# Design review: a nanobody against a Bacillales trehalose utilisation protein

The starting design was a 121-residue nanobody modelled against a trehalose utilisation protein from Bacillales, possibly a single domain of it.

Target sequence: MKSIYAIVGDYYHAEEPIRQSLNLAMKPLIDSGSYTLEYISAEELMERLATKPAAVILFKEDRINPKDEIIQSWLTEDISAAIVRYVEEGGGFLNWHSGLASYPPDSAFVNMLRGYFISHPPKNQVVRYQGTLPLDNSKEGSKEITFEIMDEHYFVSCDEANTSVFLRSASIDGSSIAGWQHPFGQGKVCCVTPAHNKEGLLHDSMIELLQSSVQAVL

Starting nanobody: QVQLVESGGGLVQAGGSLRLSCAASGFTSPRRYPRWYRQAPGKEREWVAAIIWSTGETYYADSVKGRFTISRDNAKNTVYLQMNSLKPEDTAVYYCNVREYLGNNLWRAYWGQGTQVTVSA

Backbone model:
Amino acid sequence: MKSIYAIVGDYYHAEEPIRQSLNLAMKPLIDSGSYTLEYISAEELMERLATKPAAVILFKEDRINPKDEIIQSWLTEDISAAIVRYVEEGGGFLNWHSGLASYPPDSAFVNMLRGYFISHPPKNQVVRYQGTLPLDNSKEGSKEITFEIMDEHYFVSCDEANTSVFLRSASIDGSSIAGWQHPFGQGKVCCVTPAHNKEGLLHDSMIELLQSSVQAVL
Amino acid sequence: QVQLVESGGGLVQAGGSLRLSCAASGFTSPRRYPRWYRQAPGKEREWVAAIIWSTGETYYADSVKGRFTISRDNAKNTVYLQMNSLKPEDTAVYYCNVREYLGNNLWRAYWGQGTQVTVSA
């Protein structure tokens, strides 16, 4: 039985819909008896990494108090280094939606992710996601996925030369990379940009994408 | 005390060019992430371009890629936005924004007062 830890929720993203989405996506893995899913706090992460979980899932931006004049971040240099080392030594890391946001783009953490959030328009849009599922056993070929949600359209910067892009997004506001994955040391990294809203998070195709993305880092 | 002063706005015909400047003073950290935003009348503010101060790496909104260039001059503590092939749709107030890392997991964000760019047909 291998542990998977999830850190979800921040100032702009309520935890409950995120947990609902991830619980649905994880159900087959948990029902198989191979994995457990545990929701932990950001403050616990250093201690929990020492237990060598199979994967860590992050849906949390760096800023604790984004409306204040002086903003406190949660990701210290020590935590950043610990995450990078954990993945280099064989851990899996799924970085989801706001897990891409507000982290310093020149940090070791963002270097490991090979991409980061730049912006989103203030209005929700119909966002079309198109690409393939990031399966851990892709010898049988790539499964295509296409879906639309009314949601925030995340625009990211991605180091395309050093990663494998599997998903792209488009709306009236433009287009962006929306999913990428790569090995990192002995471990694996996967990043996906959807979704902010409950309806997007619980969309059947979003659940399918999320399930495949977790499997891709195991 | 940090101050950001934008300049370089004005009236220009479509197809023309302008160079905006954001002169900064009072920063204590080289870990800065300058950005340009713009806001057209009746619209919400939108991001345009960003630069990592320490590395010089740049990023652009799709609507301006290939036409606009963000840069910085380390010695002058100044961020620039070179705007070429201007279109009437680029008409907006342009704002300089800087997010500065202060150490100890603390950050501060600063905004300039904006400079008007008007692109006539």

All structures and binding effects here are computed and would need confirming by experiment. Numbering is sequential along each chain, with no antibody scheme, and residues belong to the binder unless labelled as the target's.

CDR3 lay along the target's I70–T76 stretch, where N105 and W107 paired backbone to backbone with target S73 and I71. Y33 and I52 rested on the target's P105–D106 loop, and R31 formed a salt bridge with target E77. Y59 and framework residues W47 and E44 covered target Y116, I118, S119, P122 and S157. Each mutant was built on and compared with the incumbent, the best design so far.

## S54D, Y59L and N105D

S54 had grazed target D106, Y59 had rested on target Y116 and S157, and N105 had contacted target S73 and T76. This mutant's affinity was estimated to be far lower than the incumbent's. No reliable pose emerged, so the loss could not be traced to particular contacts.

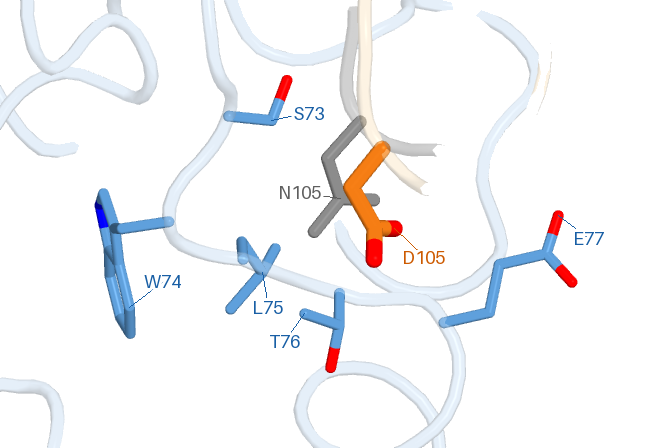
N105D near target S73 and T76, with the old side chain gray, the new one orange and target residues blue. Here and below, any dashes link polar atoms that lie close in one sampled model; only those that persist from model to model count as bonds in the text.

## L106V and R108F

L106 had leaned on target I70 and Q72, and R108 on target I70. The prediction was a large regression from the incumbent. The mutant could not be placed with confidence, and either mutation may have been responsible.

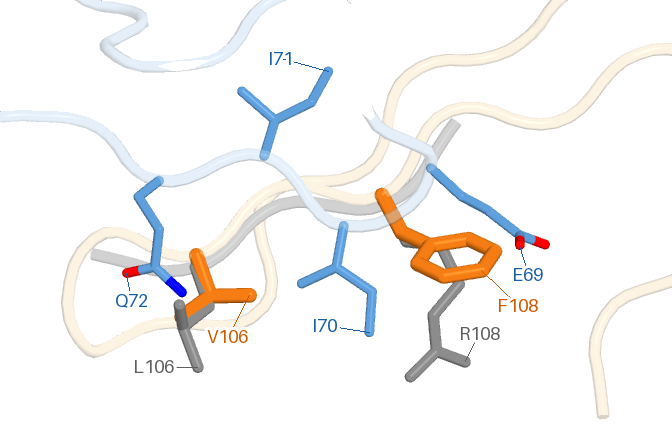
L106V and R108F beside target E69 through Q72.

## Y33V and Y59L

Y33 had covered target P105 and hydrogen-bonded to target D106, while Y59 had met target Y116 and S157. The pair appeared to leave predicted affinity far lower. The pose was uncertain, but smaller aliphatic side chains may have covered these surfaces less well than rings.

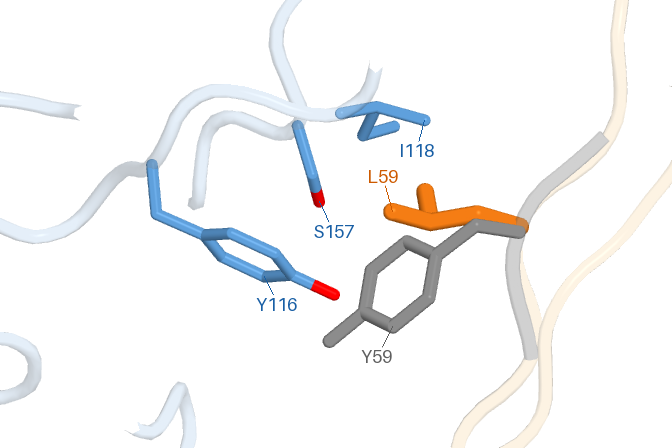
Y59L laid onto the earlier design's pose, near target Y116, I118 and S157.

## Y33K, N105E and R108N

Y33 had touched target P105 and D106, N105 target S73 and T76, and R108 target I70. With these mutations in place, modelled binding was much weaker than the incumbent's. There was no dependable pose to show whether the lysine could reach target D106, or to explain the loss.

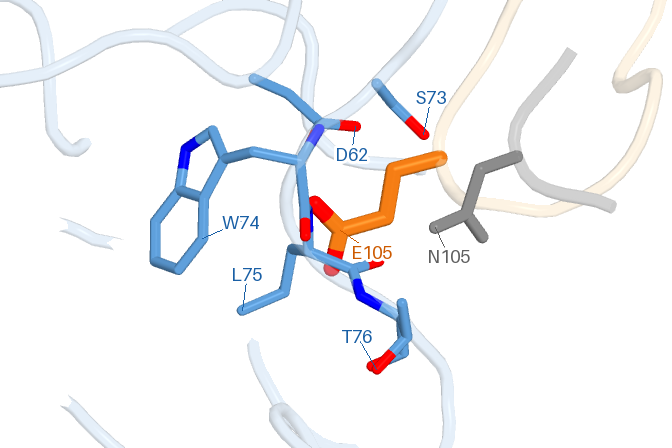
N105E laid onto the earlier design's pose, near target S73 through T76.

## Y33G and Y59R

Y33 had lain on target P105 and D106, and Y59 on target Y116 and S157. My read of the prediction was a probable large loss in affinity. Again no clear pose emerged. As with Y33V and Y59L, removing both rings may have cost too much packing surface.

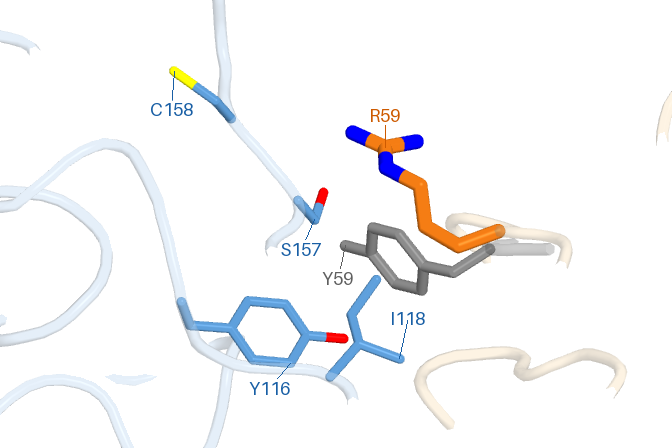
Y59R laid onto the earlier design's pose, near target Y116, I118 and S157.

## R31H, Y33L and L106A

R31 had paired with target E77, Y33 had contacted target P105 and D106, and L106 target I70 and Q72. Binding dropped, per the model, and the starting design remained the incumbent.

The pose shifted. H31 made no lasting contact, L33 kept only packing against target D106, and A106 merely brushed the target. I52 also left target P105. The missing salt bridge and thinner packing probably shared the blame.

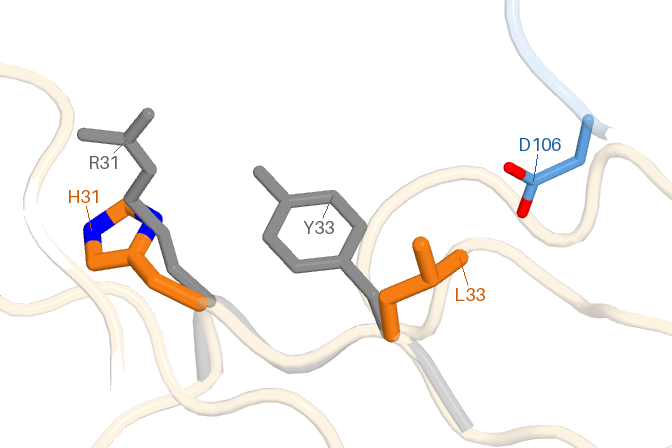
Y33L and R31H near target D106, with the old binder laid onto the new pose.

## Y33F and R99Y

Y33 had hydrogen-bonded to target D106, and R99 to the backbone of target S102. This mutant's affinity was estimated to be higher than the incumbent's, and both mutations were carried forward.

F33 spread across target P104, P105 and D106, while Y99 lightly touched target R63 and I71. Elsewhere, new salt bridges joined R31 to target D106 and R108 to target E69. Aromatic rings pack well against prolines, and removing a positive charge near target R63 may have helped, though this mutant could not separate the two effects.

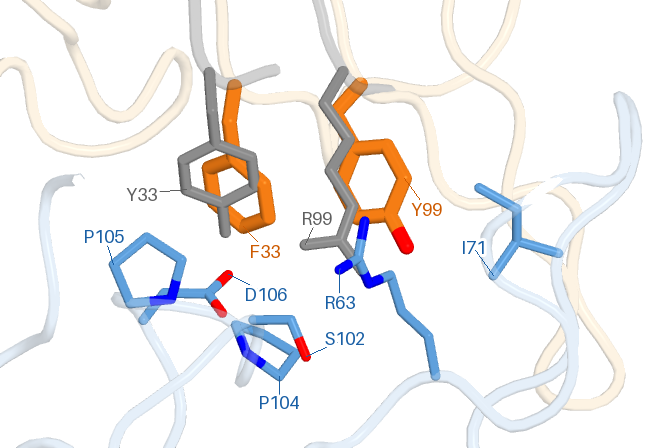
Y33F and R99Y with target R63, I71, S102 and P104 through D106.

## R108K and A109N

R108 had bridged to target E69 and rested on target I70, while A109 had grazed target E69. The computed result was an improvement on the incumbent, and both mutations were kept.

K108 preserved the salt bridge, and N109 only skimmed target E69 and I71. R31 gained packing against target P104, while L102 lost its contact with target I70. These modest changes did not clearly explain the gain.

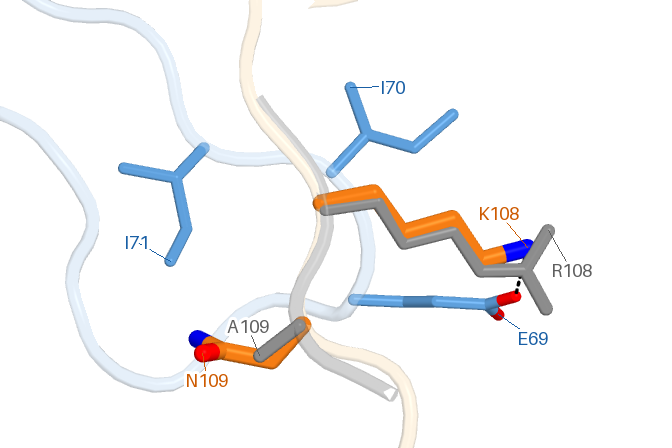
R108K and A109N beside target E69, I70 and I71.

## F33Y, Y99I and N104D

F33 had covered target P104 through D106, Y99 had brushed target R63 and I71, and N104 had made no stable contact. These mutations seemed to leave predicted affinity lower.

Y33 regained its hydrogen bond to target D106 but left target P104, and R31 lost both of those partners. Neither I99 nor D104 engaged the target. The cost could have come from the rearranged loop contacts or the missing ring at position 99.

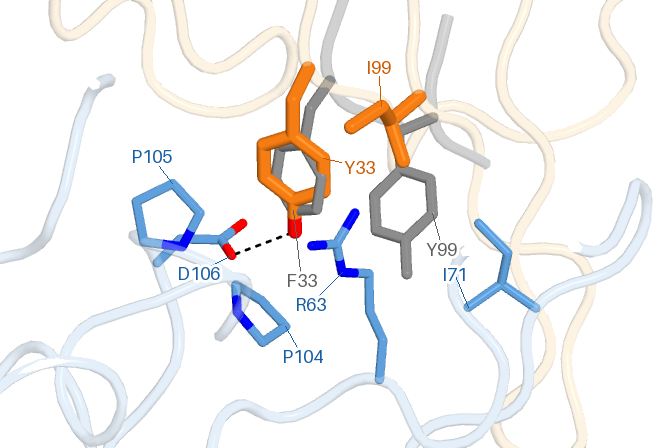
F33Y and Y99I with target R63, I71 and P104 through D106.

## F33Y and N104D

This mutant again changed F33, on the target's proline loop, and the non-contacting N104, but retained Y99. With the pair in place, predicted binding was about the same as the incumbent's, and neither mutation was adopted.

Y33 again hydrogen-bonded to target D106, and R31 lost the same contacts as before. The previous mutant differed only by Y99I, which therefore probably caused that loss, although the tyrosine's faint contacts did not reveal why.

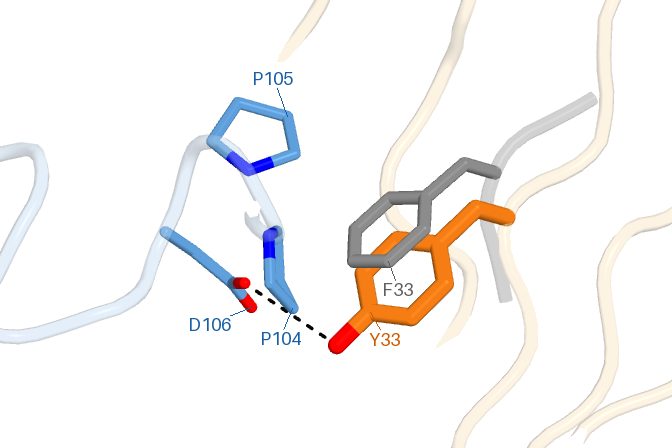
F33Y against target P104, P105 and D106.

## S54R, Y59W and E100Y

Y59 had rested on target S157, while S54 and E100 had no persistent partners. I read the prediction as a probable gain in affinity, and all three mutations entered the incumbent.

R54 formed a salt bridge with target D106. W59 lay against target I118 and S157 and hydrogen-bonded to the latter, while L102 returned to target I70. Y100 made no steady contact. Charge pairing and the broader indole ring were plausible contributors, but neither was tested alone.

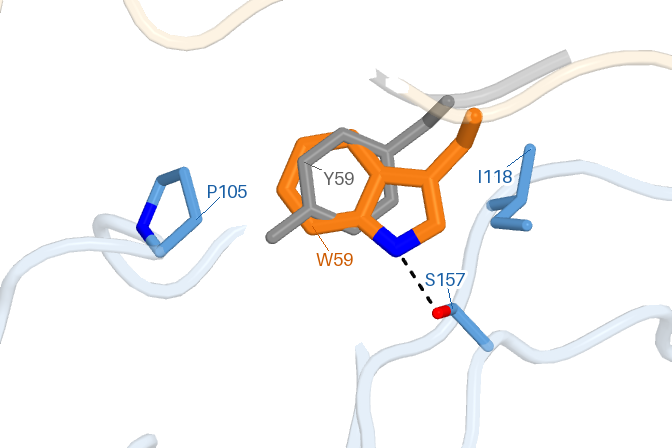
Y59W with target P105, I118 and S157.

## I52H and N105D

I52 had sat on target P105, and N105 had hydrogen-bonded to target S73 and touched target T76. When this pair was tried, modelled binding fell.

H52 only grazed target P105 and D106. D105 kept the backbone pairing but lost the additional hydrogen bond to the backbone of target S73, perhaps because aspartate lacks asparagine's side-chain donor. Looser packing at position 52 may also have mattered.

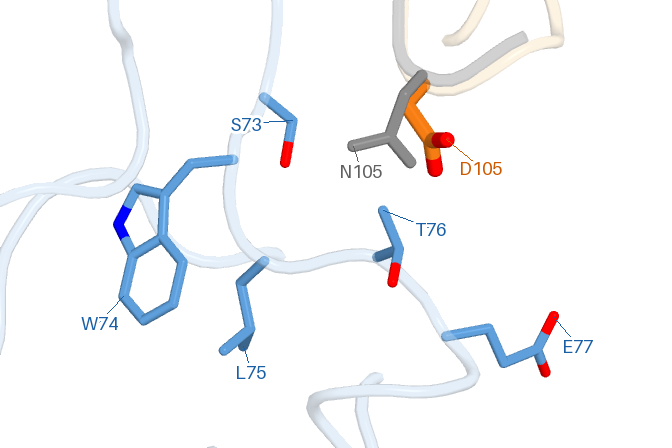
N105D beside target S73 through E77.

## R31Y, L106I and W107I

R31 had bridged to target E77 and D106, L106 had lain against target I70 and Q72, and W107 against target P104. This mutant's affinity was estimated to be far below the incumbent's.

Y31 held no stable contact, and I106 scarcely reached the target. I107 kept its backbone bond to target I71 but no longer covered target P104, and F33 lost target P104 and D106. Losing salt bridges and loop packing together probably accounted for the size of the drop.

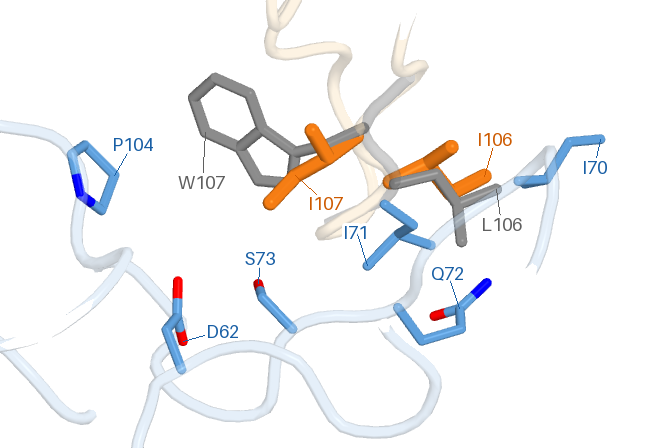
W107I and L106I with target I70 through S73 and P104.

## R31H, Y99H and L106F

R31 had paired with target E77 and D106, Y99 had skimmed target R63, I71 and S102, and L106 had met target I70 and Q72. The prediction was a regression from the incumbent.

F106 retained the leucine's partners, whereas H31 only brushed target D106 and H99 had no steady contact. The histidines were thus the likelier cause, since a short, mostly neutral side chain poorly replaces either a charged arginine or a broad tyrosine.

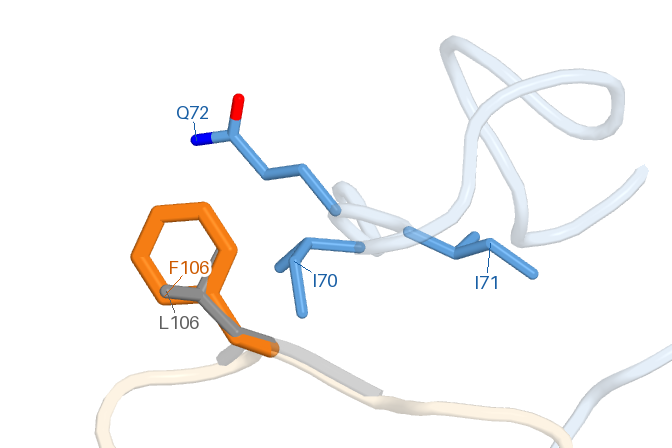
L106F beside target I70, I71 and Q72.

## R31M and K108N

R31 had formed salt bridges with target E77 and D106, and K108 with target E69. The two mutations appeared to leave computed affinity far lower.

M31 made no lasting contact, N108 kept only packing against target I70, and F33 lost target D106. R32 picked up a salt bridge to target D106, but this apparently could not compensate for removing two positive charges that had faced acidic residues.

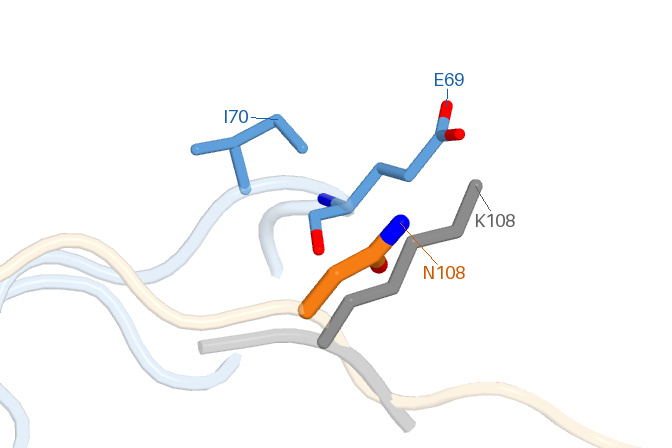
K108N beside target E69 and I70.

## The final design and what the target wants

The best design carried Y33F, S54R, Y59W, R99Y, E100Y, R108K and A109N. It was predicted to bind far better than the start, with a confidently modelled interface.

Final nanobody: QVQLVESGGGLVQAGGSLRLSCAASGFTSPRRFPRWYRQAPGKEREWVAAIIWRTGETWYADSVKGRFTISRDNAKNTVYLQMNSLKPEDTAVYYCNVYYYLGNNLWKNYWGQGTQVTVSA

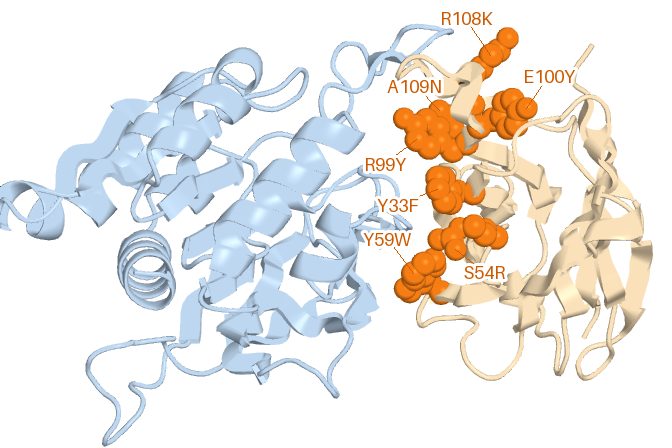
The whole final complex, with the target pale blue, the binder pale orange and side chains that differ from the start as orange spheres.

The predictions favor positive side chains facing the target's acids: R31 at target E77 and D106, R54 at target D106, and lysine or arginine at position 108 beside target E69. They also favor phenylalanine or tyrosine at position 33 on the target's proline loop, flanked by I52 and W107, and a large aromatic at position 59 over target I118 and S157. In CDR3, they favor keeping the backbone pairing with target I71 and S73, the amide of N105, hydrophobic bulk at position 106, and Y99 despite its light contact.

The changes to avoid are removing the charge at position 31 or 108, stripping the ring from position 33, 59 or 107, and placing an acid at position 105. Every mutant with such a change was predicted to bind more weakly, although each carried other mutations too, so the individual preferences remain inferences.